# Designing a minibinder against a VapC ribonuclease

Our target is the ribonuclease VapC from an Acidobacteriota bacterium, possibly a single domain of the full protein. VapC ribonucleases are best known as the toxins of bacterial toxin–antitoxin systems.

The site is largely helical, with adjoining loops, and mixes hydrophobic side chains with several arginines. Everything we say about structures and binding comes from computation, not from measurement.

Here is the target: MSKWGTSGRGHARTSMAMTAGDRLFCDTNVLLSAVDARRALHGHALQVLNVLPNQGVELCVSGQIIREFLAVCTRPVDVNGLGLSIRLAVRNAEAIVERSTILEETRRVTERLLRIAQTAKCTGKQLHDANLVATMQEHGLTRLVTDNLSDFRRFGGVELVDLAHLPASGI

And here is our starting binder, 84 residues long: PRKLVTDEEFDEFADRLIDVAKAGDKKGLKEWKDYFEKNSDRFTLDNVYKLLSLLLNIGPGPDGESKEQKEVEEALKKTIKEKQ

Predicted complex (target, then binder):
Amino acid sequence: MSKWGTSGRGHARTSMAMTAGDRLFCDTNVLLSAVDARRALHGHALQVLNVLPNQGVELCVSGQIIREFLAVCTRPVDVNGLGLSIRLAVRNAEAIVERSTILEETRRVTERLLRIAQTAKCTGKQLHDANLVATMQEHGLTRLVTDNLSDFRRFGGVELVDLAHLPASGI
Amino acid sequence: PRKLVTDEEFDEFADRLIDVAKAGDKKGLKEWKDYFEKNSDRFTLDNVYKLLSLLLNIGPGPDGESKEQKEVEEALKKTIKEKQ
Repeated sequence: MSKWGTSGRGHARTSMAMTAGDRLFCDTNVLLSAVDARRALHGHALQVLNVLPNQGVELCVSGQIIREFLAVCTRPVDVNGLGLSIRLAVRNAEAIVERSTILEETRRVTERLLRIAQTAKCTGKQLHDANLVATMQEHGLTRLVTDNLSDFRRFGGVELVDLAHLPASGI
Repeated sequence: PRKLVTDEEFDEFADRLIDVAKAGDKKGLKEWKDYFEKNSDRFTLDNVYKLLSLLLNIGPGPDGESKEQKEVEEALKKTIKEKQ
């Protein structure tokens, strides 16, 4: 059961403090919010991507996250993309990768995915979330920052950090 | 109003911003800003939001945010307000 940002008990009073040495996995929407100044959570996402690393927090992503990021970046605006050329989408991804650790999707990640998918009873697109969790767990990470906590509640052993509840300005 | 930048011209201009910001190239930042200000009518509101978003994602250069980089950010924000 998650102890922070995902508590179903209505005890949202516990804030999660990030300190040096903490490791934080970023889902795709956090990256997208960071590169789109029009998004409501843009300032919160910049706190994650630009401020936390300077405070010694290790940001983690995977190849899955970067591929999903690039796909949405290059999708036309009228179908919910950012409308960026692939050239500029790659420049944005490079900036994120330069300040991140890329977690590898090894054979062991696949084996964990197969177990998690059955335990959590995943269907369809939920398997992408299961693969994210399998990647995190195989690398010893427990914390995931997201703005869509409900997508991840089915998975055990993940502490969900609500992007909206982090400071926006990097105080 | 003058002819809007093409997609290729926009990409080249945006790519130049990324290069000078990442390098902390103060002269390049100033030249970029001066060109943008003289030619801001050639950029759509969407263009200017994309430039601001790119700059903010890149963040400060190797020695922290220079005066020149902050001035670019402010010029982009001012133009957004003017075009809204």

The binder's helix 1 lies along target residues S85, R87, L88 and R91. Its helix 3 reaches target V35 to R38, H42, L46, N50, G83, L84, N92 and R99. We compare each mutant with the best design so far, which we call the template, and every mutation is in the binder.

## 1. D19Y/D46T/I58Q

We begin with D19Y/D46T/I58Q, and the result is a large predicted loss. Binder D19 and D46 form salt bridges with target R91 and R38, respectively, and neither neutral replacement can keep its bridge. Position 58 only grazes the target, before and after. The lost charge pairs are a plausible cause, but we cannot separate the three mutations.

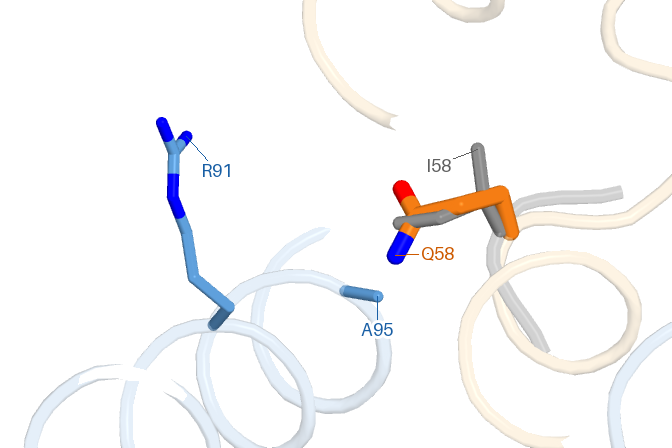
I58Q near target R91 and A95, with the old side chain in gray, the new one in orange and target residues in blue. These views use one predicted model apiece and draw its polar contacts as dashes; some don't hold up in repeat predictions, and the text doesn't count them.

## 2. D11Y/Y49W/N57E

D11Y/Y49W/N57E underperforms badly in silico. Tyrosine at binder position 11 still touches target L88 but drops the hydrogen bond to S85, while tryptophan at 49 keeps the same partners, target A37 and R38. Glutamate at 57 trades asparagine's hydrogen bonds to target N92 for a salt bridge with R99. Binder F10 also leaves target L88. Whatever the new bridge contributes, it does not rescue this combination.

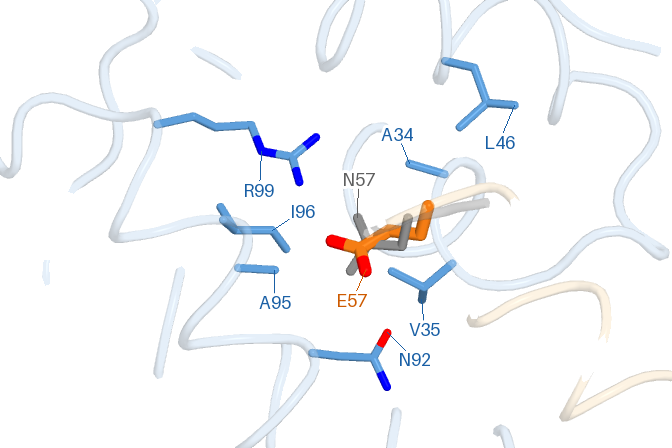
N57E among target A34, V35, L46, N92, A95, I96 and R99.

## 3. A14H/L52V/I58Q

With A14H/L52V/I58Q, predicted affinity falls sharply. Binder H14 sits against target L88 as alanine does, V52 comes closer to target A37, and Q58 gains a backbone hydrogen bond to target R99. Binder N57 loses its bond to the backbone of target N92. These contacts hardly explain so large a drop, though histidine may be too bulky for its spot.

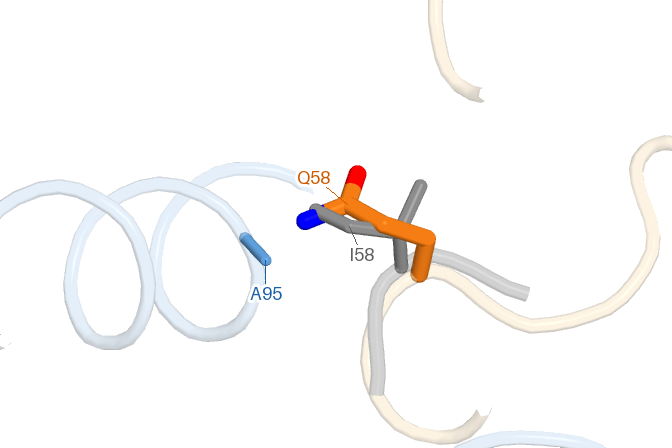
I58Q beside target A95.

## 4. D15N

The single mutation D15N leaves predicted binding essentially unchanged. The binder's aspartate forms salt bridges with target R87 and R91; asparagine still rests against R87 and hydrogen-bonds to R91. Nearby, binder E12 picks up a bridge to R87, which may compensate. A charge at 15 seems dispensable, but with no gain we keep the starting template.

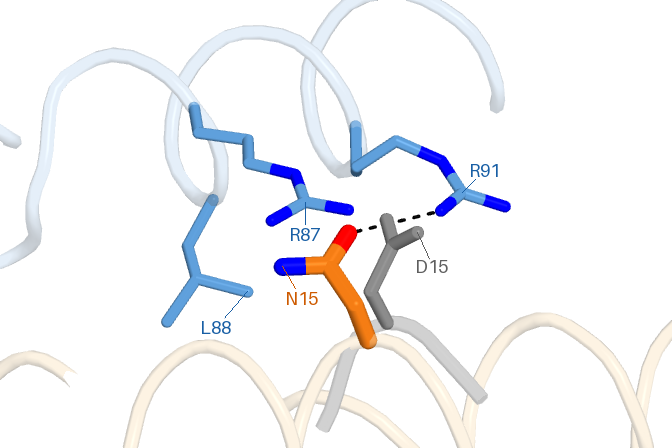
D15N with target R87, L88 and R91.

## 5. D11Y/K50M

D11Y/K50M is predicted to impair binding severely. The mutant cannot be placed reliably on the target, so we have no new contacts to read. We do know what is removed: binder D11 hydrogen-bonds to target S85, and binder K50 to the backbone of target G83. Losing both attachments to one loop could plausibly unsettle the complex.

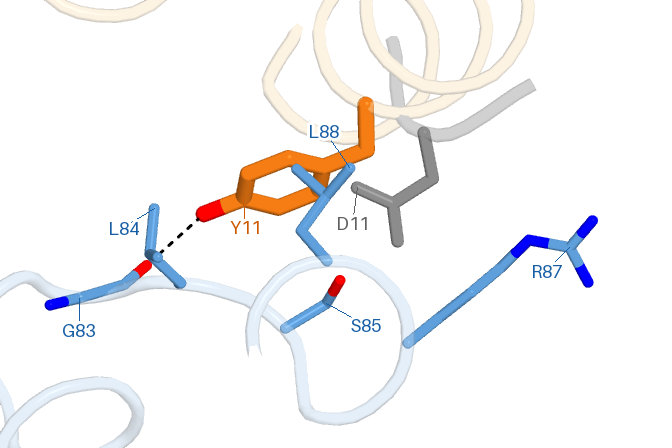
D11Y near target G83, L84, S85, R87 and L88.

## 6. E12L

For E12L, the predicted effect is neutral. In the template, binder E12 only brushes target R87, and leucine finds no lasting partner. This position appears to be peripheral, and the template stays.

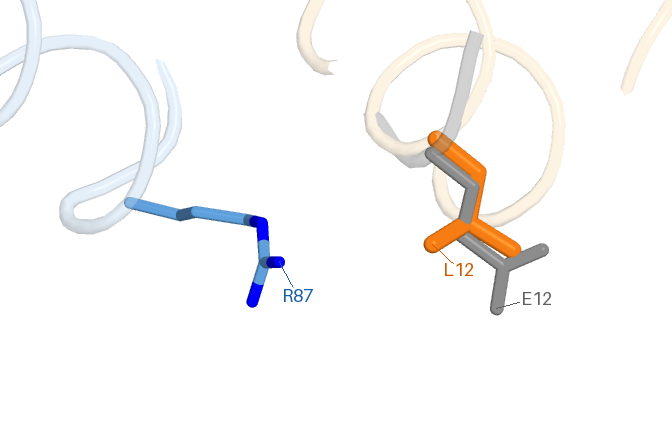
E12L near target R87.

## 7. L54F

L54F outperforms the template in silico. The binder's leucine scarcely reaches target L88 and N92, whereas phenylalanine settles against both, and against L84 as well. The larger ring probably fills spare room beside the two target leucines and buries more hydrophobic surface. That appears to outweigh the loss of binder N57's bond to the backbone of target N92. We carry L54F forward.

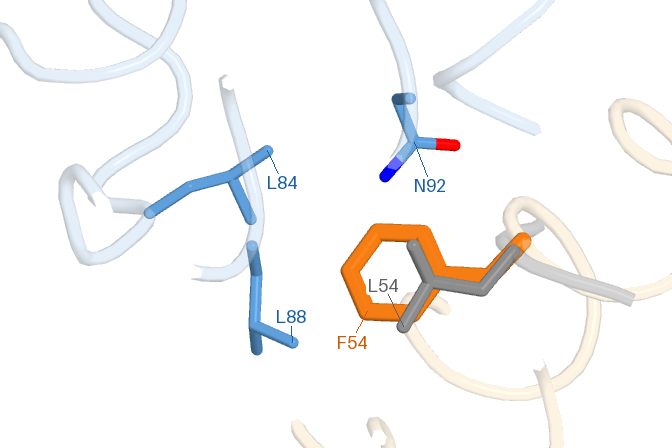
L54F with target L84, L88 and N92.

## 8. A14E

A14E brings a steep predicted loss. Binder E14 keeps the contact with target L88 and adds a hydrogen bond to S85. But look at its neighbors: binder D11 loses both S85 and L88, and binder F10 loses L88, although a few contacts appear elsewhere. The longer, charged side chain seems to displace this end of helix 1, consistent with our suspicion about histidine.

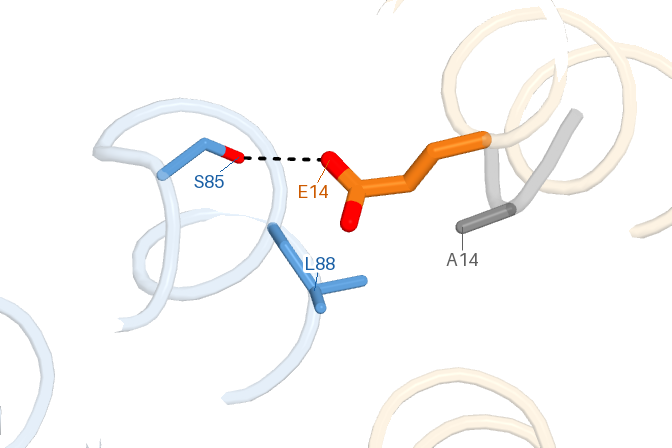
A14E with target S85 and L88.

## 9. D15N/L56E

Next comes D15N/L56E, and predicted affinity rises. Binder N15 behaves as it did before. At 56, leucine's nonpolar contact with target H42 becomes a hydrogen bond from glutamate, while the contact with target L46 and the backbone bond to N50 persist. Binder N57 also regains its bond to the backbone of target N92.

Since D15N alone is neutral on the earlier template, L56E is the likelier source of the gain, perhaps because a carboxylate suits the polar histidine ring. Both mutations enter the template.

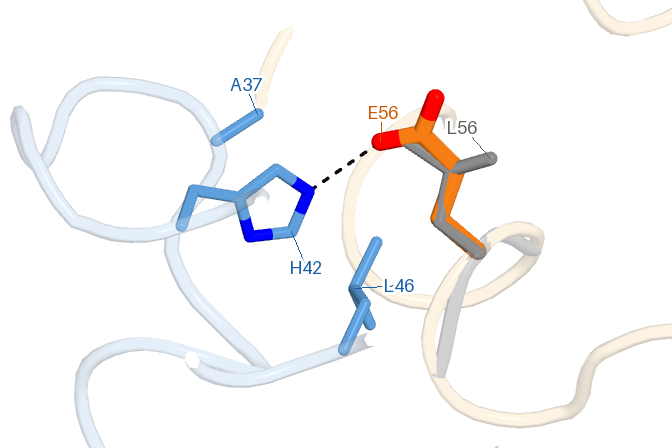
L56E with target A37, H42 and L46.

## 10. D19Q/I58K

The predicted effect of D19Q/I58K is strongly negative. Binder Q19 gives up the salt bridge with target R91 and only skims it. Binder K58 puts a positive charge near target R99, where isoleucine is uncharged, and binder L52 loses touch with target A37. Either mutation could worsen the electrostatics along this arginine-rich helix.

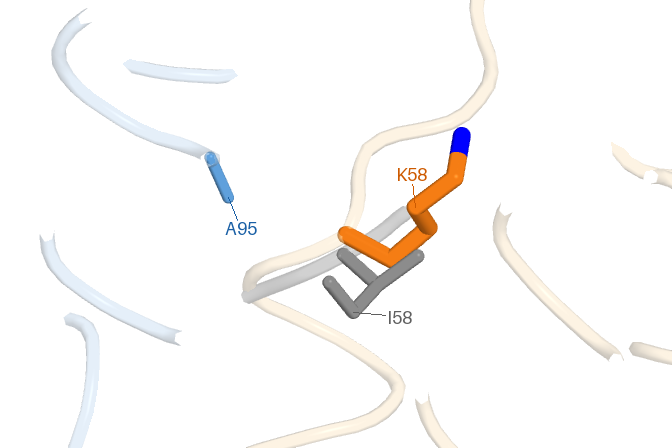
I58K beside target A95.

## 11. A14V

A14V underperforms by a wide margin in silico. Valine touches target L88 just as alanine does, but binder N15 slips off target R87 and binder N57 loses a hydrogen bond to target R99. Histidine, glutamate and valine differ greatly in chemistry, yet all are larger than alanine and all appear in heavy losses. We infer that space at 14 is tight; valine is also a poorer helix former.

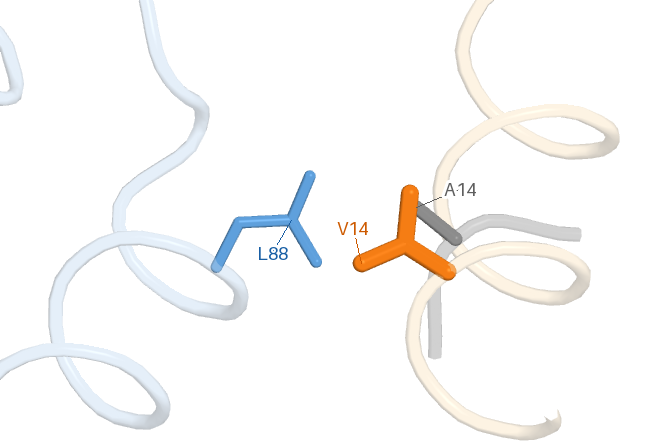
A14V against target L88.

## 12. D34E/N57F/E65L

D34E/N57F/E65L is predicted to improve binding. Phenylalanine at binder position 57 gives up asparagine's side-chain hydrogen bonds but occupies a largely hydrophobic pocket formed by target A34, V35, L46, L49, N92, A95, I96 and R99. Its backbone bonds to target N50 and R99.

Binder L65, unlike the glutamate it replaces, reaches the target's terminal I171, as do binder L55 and Q69. Binder position 34 stays off the interface. Filling the pocket is an attractive explanation, though no mutant isolates it, and all three mutations go forward.

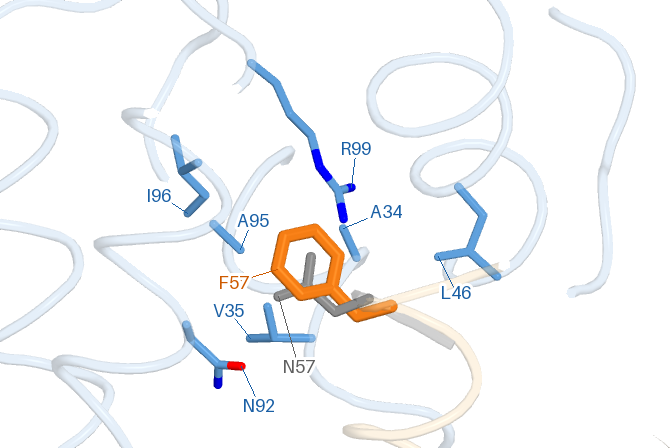
N57F among target A34, V35, L46, N92, A95, I96 and R99.

## 13. D19W/S53V

D19W/S53V produces a large predicted loss. Binder W19 abandons the salt bridge with target R91 and finds no other partner. Binder V53 touches target V35, A37 and H42, but lacks the hydroxyl that lets serine hydrogen-bond to the backbone of A37. Binder F57 also loses its backbone bond to target R99. The added nonpolar contact apparently cannot offset these changes.

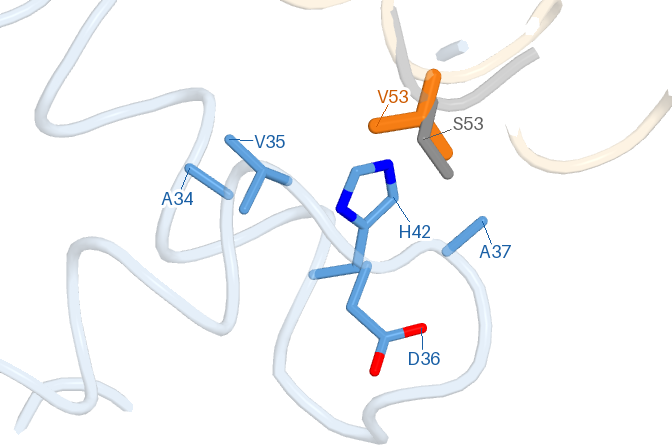
S53V with target A34, V35, D36, A37 and H42.

## 14. L45Y/D46L/S53W

Predicted affinity falls steeply with L45Y/D46L/S53W. Binder position 45 stays off the interface, and leucine at 46 forfeits the salt bridge with target R38. Binder W53 spreads over target V35 to R38 and L82, and hydrogen-bonds to D36 in place of A37. Meanwhile, binder L52, L55 and I58 lose contacts, so the ring may be nudging helix 3 aside. Notice that touching more of the target need not mean a better design.

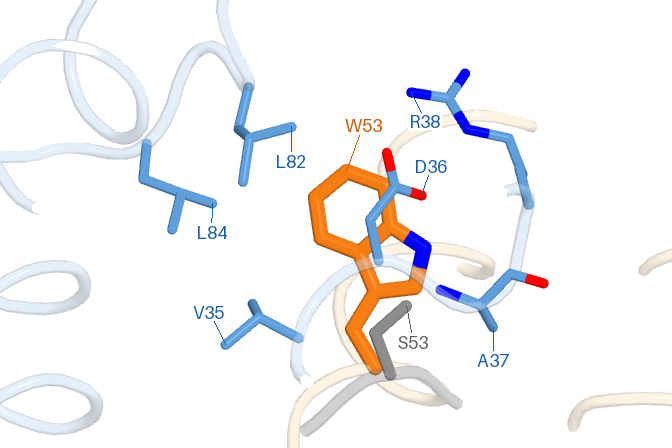
S53W with target V35, D36, A37, R38, L82 and L84.

## 15. K50M/F57D

K50M/F57D is predicted to impair binding greatly. Methionine at binder position 50 stays against target L84 but cannot make lysine's hydrogen bond to the backbone of G83. Aspartate at 57 forms a salt bridge with target R99 while vacating most of the pocket. As with glutamate earlier, a charge seems ill suited to these nonpolar surroundings, although K50M may share responsibility.

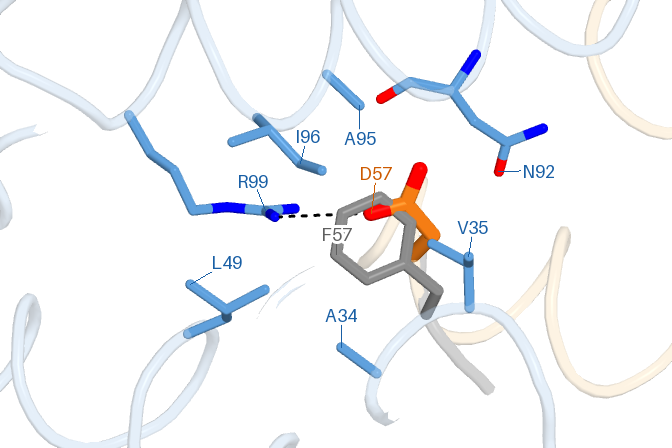
F57D among target A34, V35, L49, N92, A95, I96 and R99.

## 16. D11I/D19Y/L45D

D11I/D19Y/L45D performs about as well as the template in silico. Binder I11 exchanges the hydrogen bond to target S85 for close contact with S85, R87 and L88, and binder E8 gains a salt bridge with R87. Binder position 45 still has no partner, and Y19 again loses the bridge to target R91.

This tempers our earlier reading: the bridge from 19 is either less important than it looks or compensated here, and 11 need not be acidic. We keep the template.

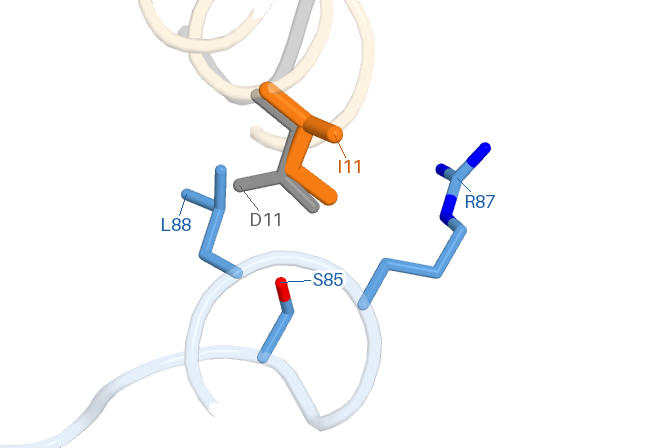
D11I with target S85, R87 and L88.

## 17. F10Y/N15A

For F10Y/N15A, the predicted effect is negative. Tyrosine at binder position 10 draws back from target L88, perhaps because its hydroxyl fits poorly where phenylalanine sits. Binder A15 touches target R87 and R91 but cannot offer the polar interaction with R91 that aspartate and asparagine both provide. Either change could account for the decline.

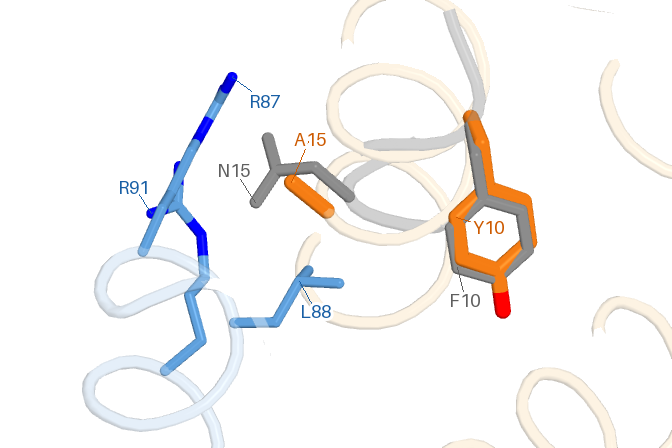
N15A and F10Y with target R87, L88 and R91.

## 18. I18Y/L65V

I18Y/L65V underperforms the template in silico. Binder Y18 lies against target R91 just as isoleucine does. The shorter V65 no longer reaches target I171, and binder L55 and Q69 lose it too, although binder E56 picks it up. Binder F57 also loses target L46. A thinner cluster around I171 is a plausible cause, but we cannot exclude the tyrosine.

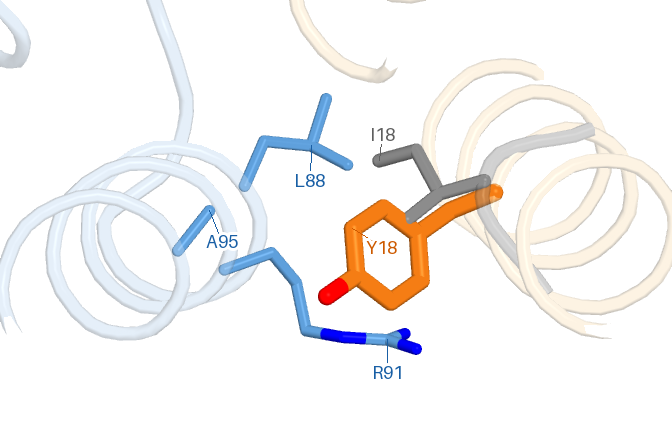
I18Y with target L88, R91 and A95.

## The overall best design

Our best design is mutant 12, which carries D15N/D34E/L54F/L56E/N57F/E65L relative to the start. It shows a large predicted gain over the starting binder, and its interface is modelled with confidence.

Its sequence is: PRKLVTDEEFDEFANRLIDVAKAGDKKGLKEWKEYFEKNSDRFTLDNVYKLLSFLEFIGPGPDGLSKEQKEVEEALKKTIKEKQ

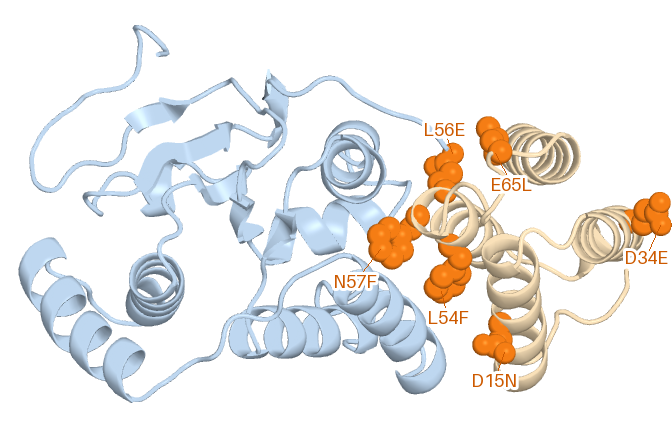
The whole final complex, with the target in pale blue, the binder in pale orange and the side chains that differ from the start as orange spheres.

## What this target wants from a binder

The predictions favor two phenylalanines on the binder's helix 3: F54 against target L84, L88 and N92, and F57 in the pocket lined by target V35, L46, L49 and I96. The evidence for F54 is the cleanest, since it is tested alone. At the edges, they favor glutamate at 56 for target H42 and leucine at 65 for target I171.

On helix 1, they favor a small alanine at 14 and phenylalanine at 10, both against target L88, along with isoleucine at 18 and asparagine or aspartate at 15 facing target R91. Position 11 appears to accept aspartate or isoleucine, and D19 is a reasonable default that may be replaceable.

They also favor keeping binder D46 for target R38, and K50 and S53 for the backbones of target G83 and A37, though these positions change only alongside others. Above all, the predictions argue against enlarging position 14. More tentatively, they argue against tyrosine at 11, a bulkier nonpolar residue at 53, an acid at 57, and glutamine or lysine at 58.